Nanobody designs against a stress-response A/B barrel protein

The target was a stress-response A/B barrel domain-containing protein from Microbotryomycetes.

Target sequence: MSTITHFVAFRYKATTSDAEQHLVGSSFLALQDQCEHPQRGGKYLTVTGGRNNSPEGFAKGFEHAWVVTFASEEDRAYYLDHDPAHLKFKELAGQHIEDLFVFDFEQGVF

Starting nanobody, numbered sequentially rather than by an antibody scheme: DVQLVESGGGLVQPGGSLRLSCAASESISKYNFMAWYRQGPGEQRELVAVIFDDGDISYADSVKGRFTISRDNAKNMVYLLMSNLRPEDTAVYYCNRYPDDPWGQGTQVTVSS

In silico complex, binder last:
């Protein structure tokens, strides 16, 4: 099994406006279309995500979350370290977030 | 890197209008968003308006209902129509995408009686 799930949640600075949060959130979703594989030239990841709407109150102040899916560790490594769209996004997000949570897994592997 | 040139600023009375233009050196049709920012005297640069490639738009609360962002992909232009201007809108206005992209010189808007 080579599919990798990459979960990310952001907690925003108190000074981050609603418009800035929306910009970050929508820009994360756009990575699905903006990130291109270095050899194949096509899209290599999927992104889903949104604003926390859980009624249980366990979000610990995290306001947005996304799930990214990669077909392989090689694709994840490229995304994390080299993909220019992702690197640009990290600079944008870094201006607005106070904290982040990242957790990766393979389905059913414990 | 894309080069962005802002224009259309000037001196205007309160309640007046201006249209700012942003000319891009390359096609903007593939950009996921374009944005206007402003920096007032002694202030940090702030997001004013953003337009996404799907047509979604967000504004800072201080300008909602008064400012309109638009884009013309065929001309590689982004616009900011500013109406009912107030003294607190006085700033240098910049267009850009990501904050680590190069910034242009901006265009000065001064609202004064």
């Amino acid at each position: 099994m080579s599919t990798i799930t990459h979960f990310v949640a952001f907690r925003y600075k108190a000074t981050t406006s609603d418009a800035e949060q929306h910009l970050v959130g929508s820009s994360f979703l756009a990575l699905q279309d903006q990130c291109e594989h270095p050899q194949r030239g096509g899209k290599y990841l999927t992104v889903t995500g949104g604003r926390n709407n859980s009624p249980e109150g366990f979000a610990k102040g995290f306001e947005h979350a996304w799930v990214v899916t990669f077909a392989s560790e090689e694709d994840r490594a490229y995304y994390l370290d080299h993909d220019p769209a992702h690197l640009k996004f990290k600079e944008l997000a870094g201006q607005h977030i106070e904290d982040l949570f990242v957790f990766d897994f393979e389905q059913g592997v414990f | 890197d894309v080069q962005l040139v802002e224009s259309g600023g000037g001196l205007v009375q309160p309640g007046g209008s201006l249209r700012l233009s942003c000319a891009a050196s390359e096609s903007i049709s593939k950009y996921n968003f374009m944005a206007w920012y402003r920096q007032g005297p002694g202030e940090q640069r702030e997001l004013v308006a953003v337009i996404f490639d799907d047509g979604d738009i967000s504004y800072a609360d201080s300008v909602k209902g008064r400012f309109t962002i638009s884009r013309d992909n065929a001309k590689n232009m982004v616009y900011l129509l500013m109406s009912n201007l107030r003294p607190e809108d006085t700033a240098v206005y910049y267009c850009n995408r990501y904050p680590d992209d190069p910034w242009g010189q901006g265009t000065q808007v001064t609202v004064s009686s």

Every structure here, and every gain, loss or lack of change in binding, was computed rather than measured.

Design 1. The nanobody received the swaps Y59F in CDR2 and D100Y in CDR3. Y59 had only grazed target A19, while D100 had formed a salt bridge with target K88 and rested against E91. The design was predicted to bind worse than the parent (the leading design at any point, here the starting one). It could not be placed reliably on the target, so its contacts were unknown. Trading a charge pair for a bulky ring may have been the cost.

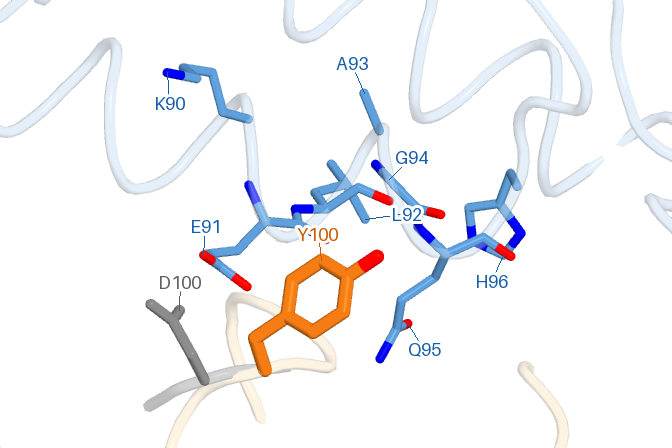
D100Y laid onto the parent's pose near target E91, L92 and Q95, with the old side chain gray, the new one orange and target residues blue. In every panel, a dashed line is a polar contact in that particular model; some don't hold up in repeat predictions, and the text doesn't count them.

Design 2. Y59I and D100E revisited the light touch on target A19 and the salt bridge to target K88. Computed binding went down, and no dependable pose emerged. Glutamate kept the negative charge but reached one carbon farther, so either that reach or the loss of the ring at 59 may have mattered.

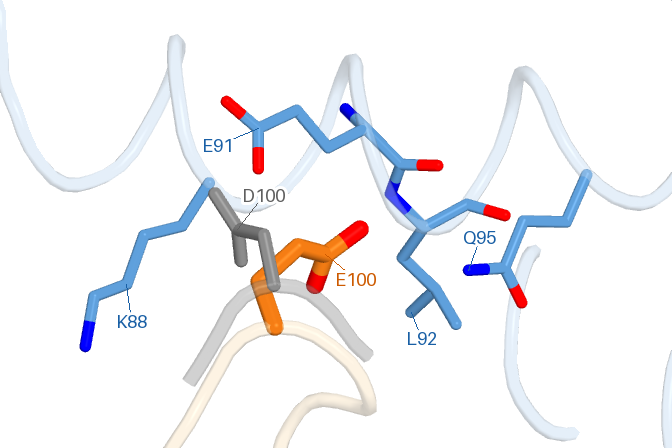
D100E beside target K88, E91, L92 and Q95.

Design 3. N32L and F33Y in CDR1 were combined with D56E in CDR2. N32 had lain against target A30 and Q34, F33 against L23, and D56 had hydrogen-bonded to target H22. The swaps were expected to hurt, and the binding position became uncertain. All three enlarged a contacting side chain, so crowding was plausible, though it could not be pinned on any one.

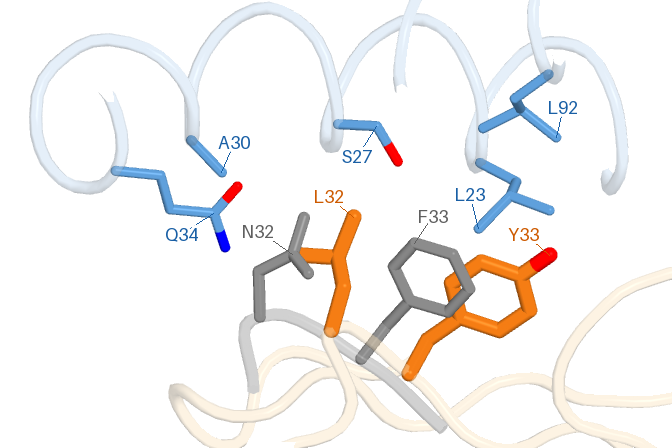
N32L and F33Y near target L23, S27, A30 and Q34.

Design 4. S58M replaced a small CDR2 residue next to target A19, and D100S removed the charge paired with target K88. The pair was predicted to weaken binding, with no trustworthy pose. Methionine may have been too long for its spot, or serine a poor substitute for the salt bridge.

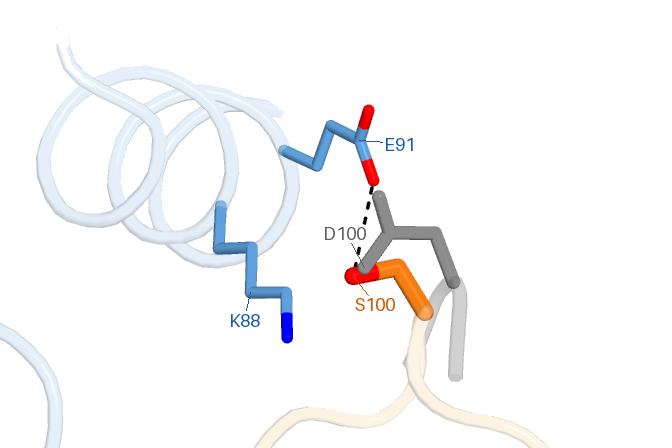
D100S with target K88 and E91.

Design 5. Y31F, N32L and F33Y changed three consecutive CDR1 residues. Y31 had made no consistent contact, whereas N32 had met target A30 and Q34, and F33 had met L23. This design was predicted to bind worse, and its placement was unresolved. Suspicion fell on the two swaps shared with design 3, but they had not been separated.

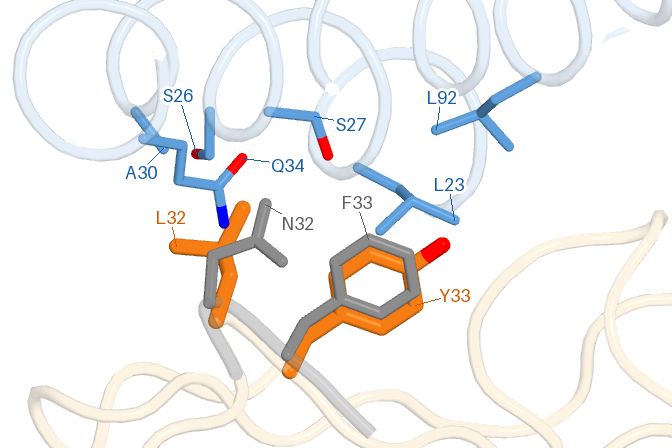
N32L and F33Y beside target L23, S26, S27, A30 and Q34.

Design 6. F33Y and F52Y each added a hydroxyl to a ring. F33 had touched target L23, and F52, in CDR2, had covered target H22, L23 and S26. Computed binding went up, and this design became the parent. Both tyrosines kept those contacts, and Y52 gained a hydrogen bond to the backbone of target L23, although binder D56 lost its bond to H22. The new bond was a likely contributor, since tyrosine can anchor a ring without giving up nonpolar contact. F33Y was evidently tolerable here, which made N32L more suspect in designs 3 and 5.

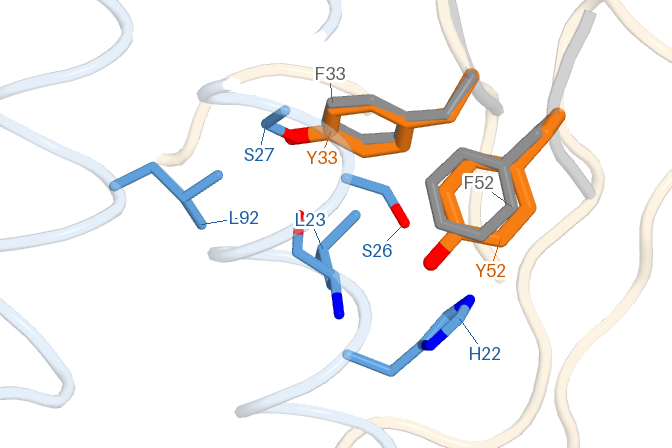
F52Y and F33Y with target H22, L23, S26 and S27.

Design 7. Y52D replaced the ring that lay over target H22, L23 and S26 and bonded to the L23 backbone, while D100N neutralized the partner of target K88. The design was predicted to bind much worse and had no reliable pose. A short, charged aspartate probably could neither cover the tyrosine's patch nor donate its hydrogen bond, and the lost charge at 100 may have added to the damage.

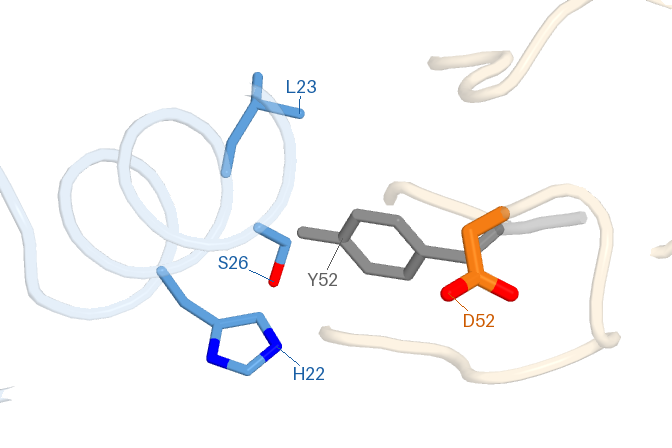
Y52D laid onto the parent's pose at target H22, L23 and S26.

Design 8. D53G in CDR2 accompanied Y98F and D100I in CDR3. D53 had no lasting contact, Y98 leaned on target K88, and D100 held its salt bridge to that lysine. Computed binding fell sharply, and the pose could not be established. Glycine may have loosened CDR2, or isoleucine may have suited the charged surroundings poorly.

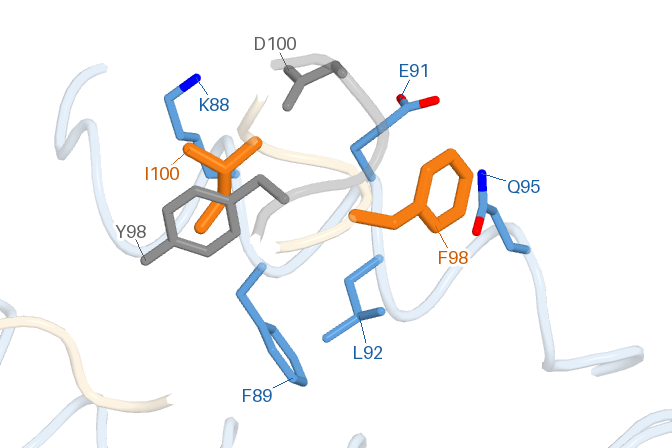
D100I and Y98F laid onto the parent's pose near target K88, F89, E91 and L92.

Design 9. Y98D and D101E altered two CDR3 residues that met target K88, the first through close contact and the second through a salt bridge. The swaps were expected to hurt badly, and no convincing arrangement was found. Extra negative charge near a lysine might seem attractive, but it probably could not make up for a missing ring.

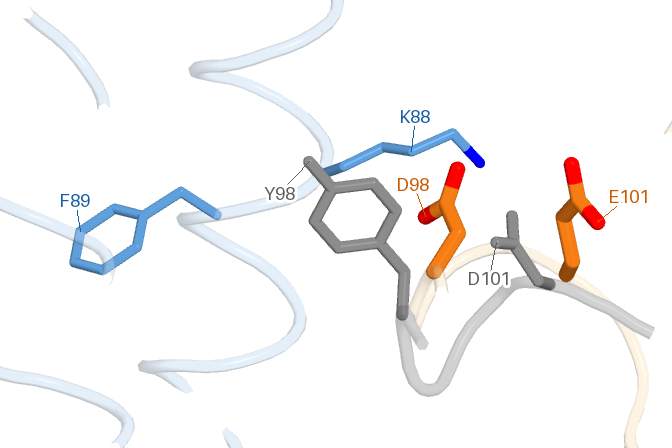
Y98D and D101E laid onto the parent's pose by target K88 and F89.

Design 10. N32L changed the residue against target A30, and Y33F restored the original phenylalanine against target L23. Together they were predicted to weaken binding greatly, leaving the pose in doubt. Leucine at 32 had now accompanied a loss with either ring at 33, which suggested an awkward fit, though it was never tested alone.

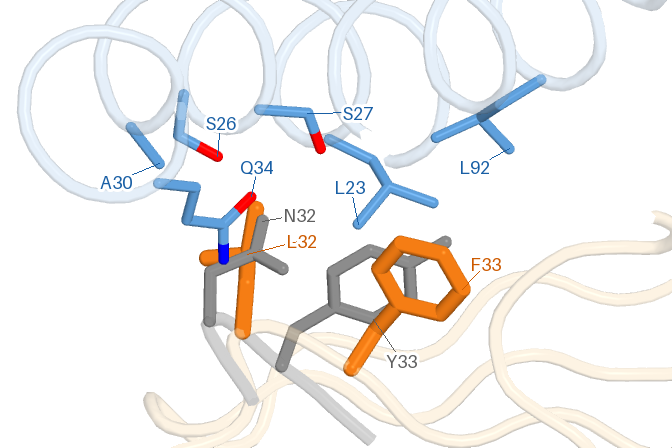
N32L and Y33F near target L23, S27, A30 and Q34.

Design 11. Y98L and D101Y replaced the ring resting on target K88 and an aspartate paired with it. Computed binding dropped steeply, with no credible placement. As in design 9, position 98 lost its aromatic ring while 101 also changed, so either could have been responsible.

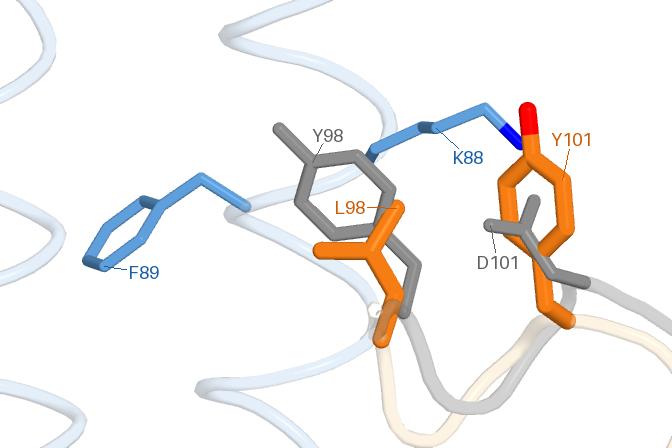
Y98L and D101Y laid onto the parent's pose by target K88 and F89.

Design 12. K30F and N32W in CDR1 came with Y52A. Binder K30 had brushed target Q34, N32 had touched A30, and Y52 had covered H22, L23 and S26. The design was predicted to bind far worse and did not settle into a clear pose. Alanine probably left a gap where the tyrosine had been, while tryptophan may have overfilled the space by target A30.

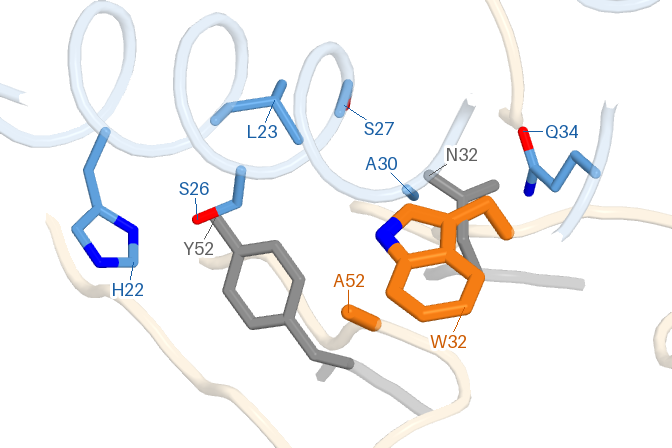
N32W and Y52A with target H22, L23, S26, A30 and Q34.

Design 13. Y52R and D100T changed the ring bonded to the backbone of target L23 and the aspartate bridging to target K88. They were expected to hurt severely, and the pose was again unreliable. Arginine can donate hydrogen bonds, but its flexible, charged chain probably replaced a flat ring poorly. The swap at 100 kept that reading tentative.

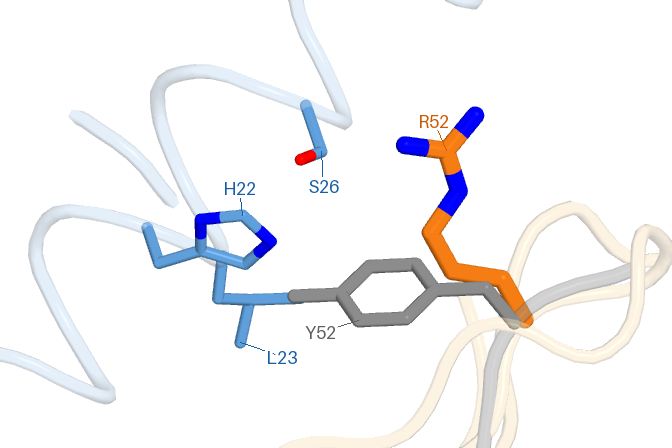
Y52R laid onto the parent's pose at target H22, L23 and S26.

Design 14. N32V, Y98F and D100P were made together. N32 had touched target A30, Y98 had rested on K88, and D100 had paired with K88 and touched E91. The swaps were predicted to strengthen binding greatly, and this design became the parent. The nanobody shifted on the target, and F98 nestled among target S27, A30, L31, Q34, F89 and L92. V32 stayed against A30, while P100 lay against K88 and hydrogen-bonded to it through the binder backbone. Binder P99 moved from target L92 and Q95 to Q34 and A85. Y33 gained a hydrogen bond to target S27, though Y52 no longer pressed against L23. Burying a nonpolar ring between helices, perhaps with proline stiffening the loop, likely outweighed the lost salt bridge. The credit belonged to the combination, since Y98F had also been part of the loss in design 8.

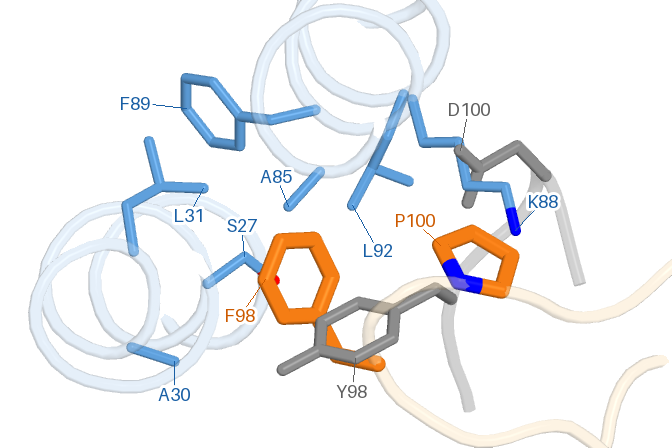
Y98F and D100P, with the old binder laid onto the new pose, among target S27, A30, L31, A85, K88, F89 and L92.

Design 15. A35G trimmed a CDR1 residue that just reached target L23, and F98V shrank the side chain lodged among target A30, L31, F89 and L92. Computed binding went down a long way, and no firm pose remained. Valine was still hydrophobic but probably too short to fill the pocket, and glycine may also have destabilized the nanobody.

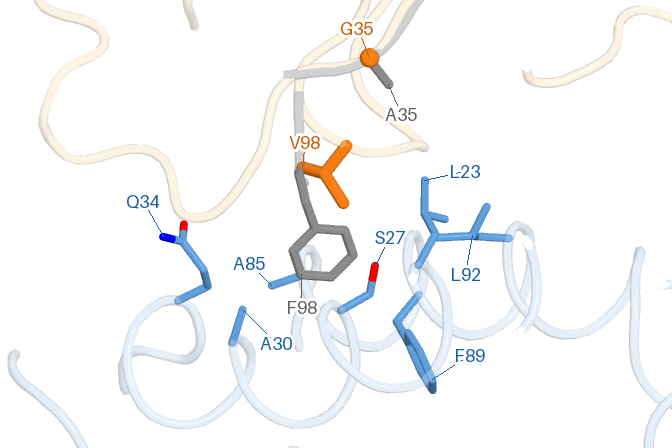
F98V and A35G laid onto the parent's pose near target L23, A30, F89 and L92.

Design 16. V32I added a carbon beside target A30, and F98Y returned a hydroxyl to the ring seated by target L31 and F89. The design was predicted to bind much worse, and its position was uncertain. Tyrosine had been accommodated at 98 in the earlier pose, but the new, largely nonpolar pocket may have offered its hydroxyl neither room nor a partner. Isoleucine could also have crowded A30.

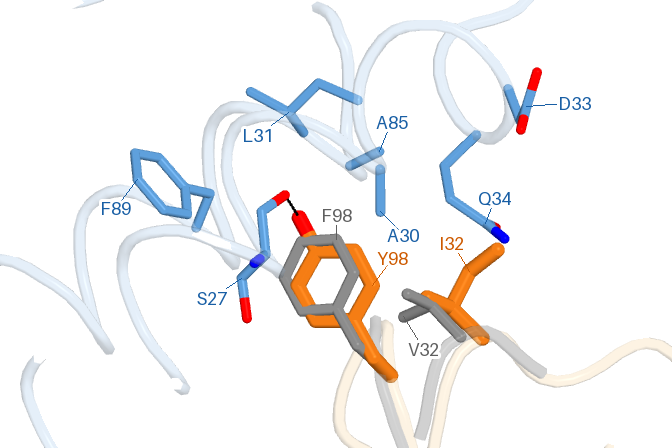
F98Y and V32I with target S27, A30, L31, Q34 and F89.

Design 17. D56N and S58D moved a negative charge along CDR2. D56 by now only skimmed target H22, and S58 sat against target A19. The swaps were expected to help, and this design became the parent. N56 made no regular contact, while D58 kept the contact with A19 and gained a hydrogen bond to H22. In this pose, position 58 seemed better placed to offer the histidine an acceptor.

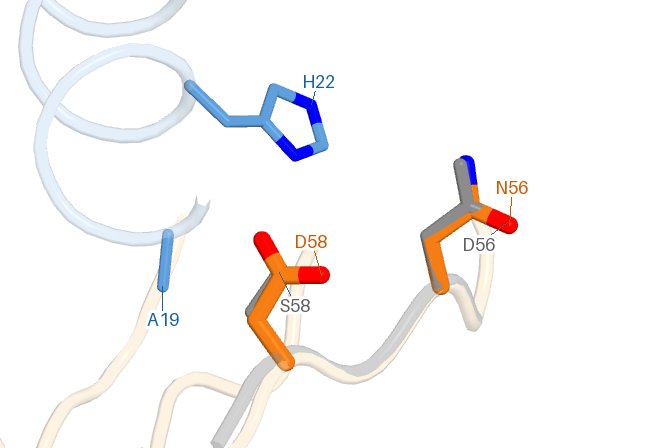
S58D and D56N with target A19 and H22.

Design 18. Y33W enlarged the ring that touched target L23 and hydrogen-bonded to S27. P100L replaced the proline that lay against target K88 and bonded to it through its backbone. Computed binding went down substantially. W33 kept both interactions, but L100 lost those with K88 and touched target L92 instead. That pointed to the loss of proline and its hold on the loop's shape, although a cost from the larger tryptophan could not be excluded.

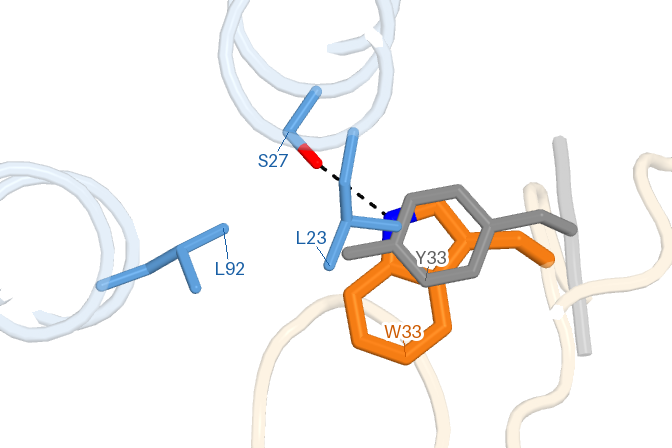
Y33W beside target L23, S27 and L92.

Design 17 was the best overall, carrying N32V, F33Y, F52Y, D56N, S58D, Y98F and D100P. It was predicted to bind far better than the starting nanobody, and its interface was modelled with confidence.

Final sequence: DVQLVESGGGLVQPGGSLRLSCAASESISKYVYMAWYRQGPGEQRELVAVIYDDGNIDYADSVKGRFTISRDNAKNMVYLLMSNLRPEDTAVYYCNRFPPDPWGQGTQVTVSS

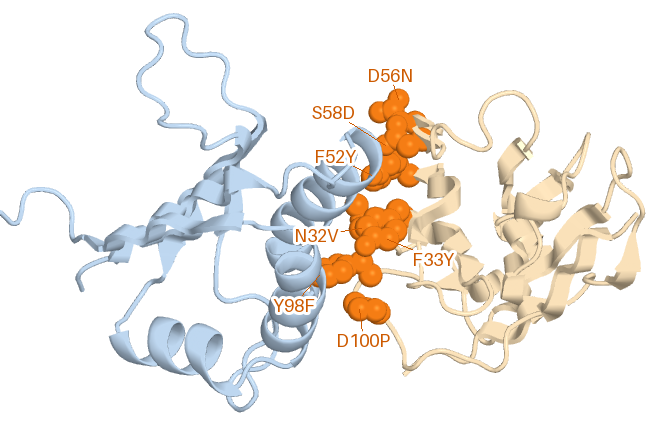
The whole final complex, with the target pale blue, the binder pale orange and the side chains that differ from the start as orange spheres.

The predictions favored a binder that spanned the target's helical surface, from A19 to Q34 and from A85 to L92. At its center they favored phenylalanine at binder position 98, against target S27, A30, L31, F89 and L92. Binder P99 followed by touching target Q34, A85 and K88, and P100 offered K88 a backbone hydrogen bond. In the final model, target K88 also formed a salt bridge with binder D1 and lay near the like charge of binder R97.

Around target L23, the predictions favored tyrosines at binder positions 33 and 52, which combined ring contact with hydrogen bonds to target S27 and the L23 backbone. Framework L47 and CDR2 V50 supplied further nonpolar contact with that leucine. A compact valine at 32 suited target A30, and an aspartate at 58 reached target H22 while resting on A19.

The predictions disfavored designs with a nonaromatic residue at 52 or 98, a side chain larger than valine at 32, or, in the final pose, tyrosine at 98 or leucine at 100. Because swaps always came in groups, these preferences were inferred from combinations and were not established one residue at a time.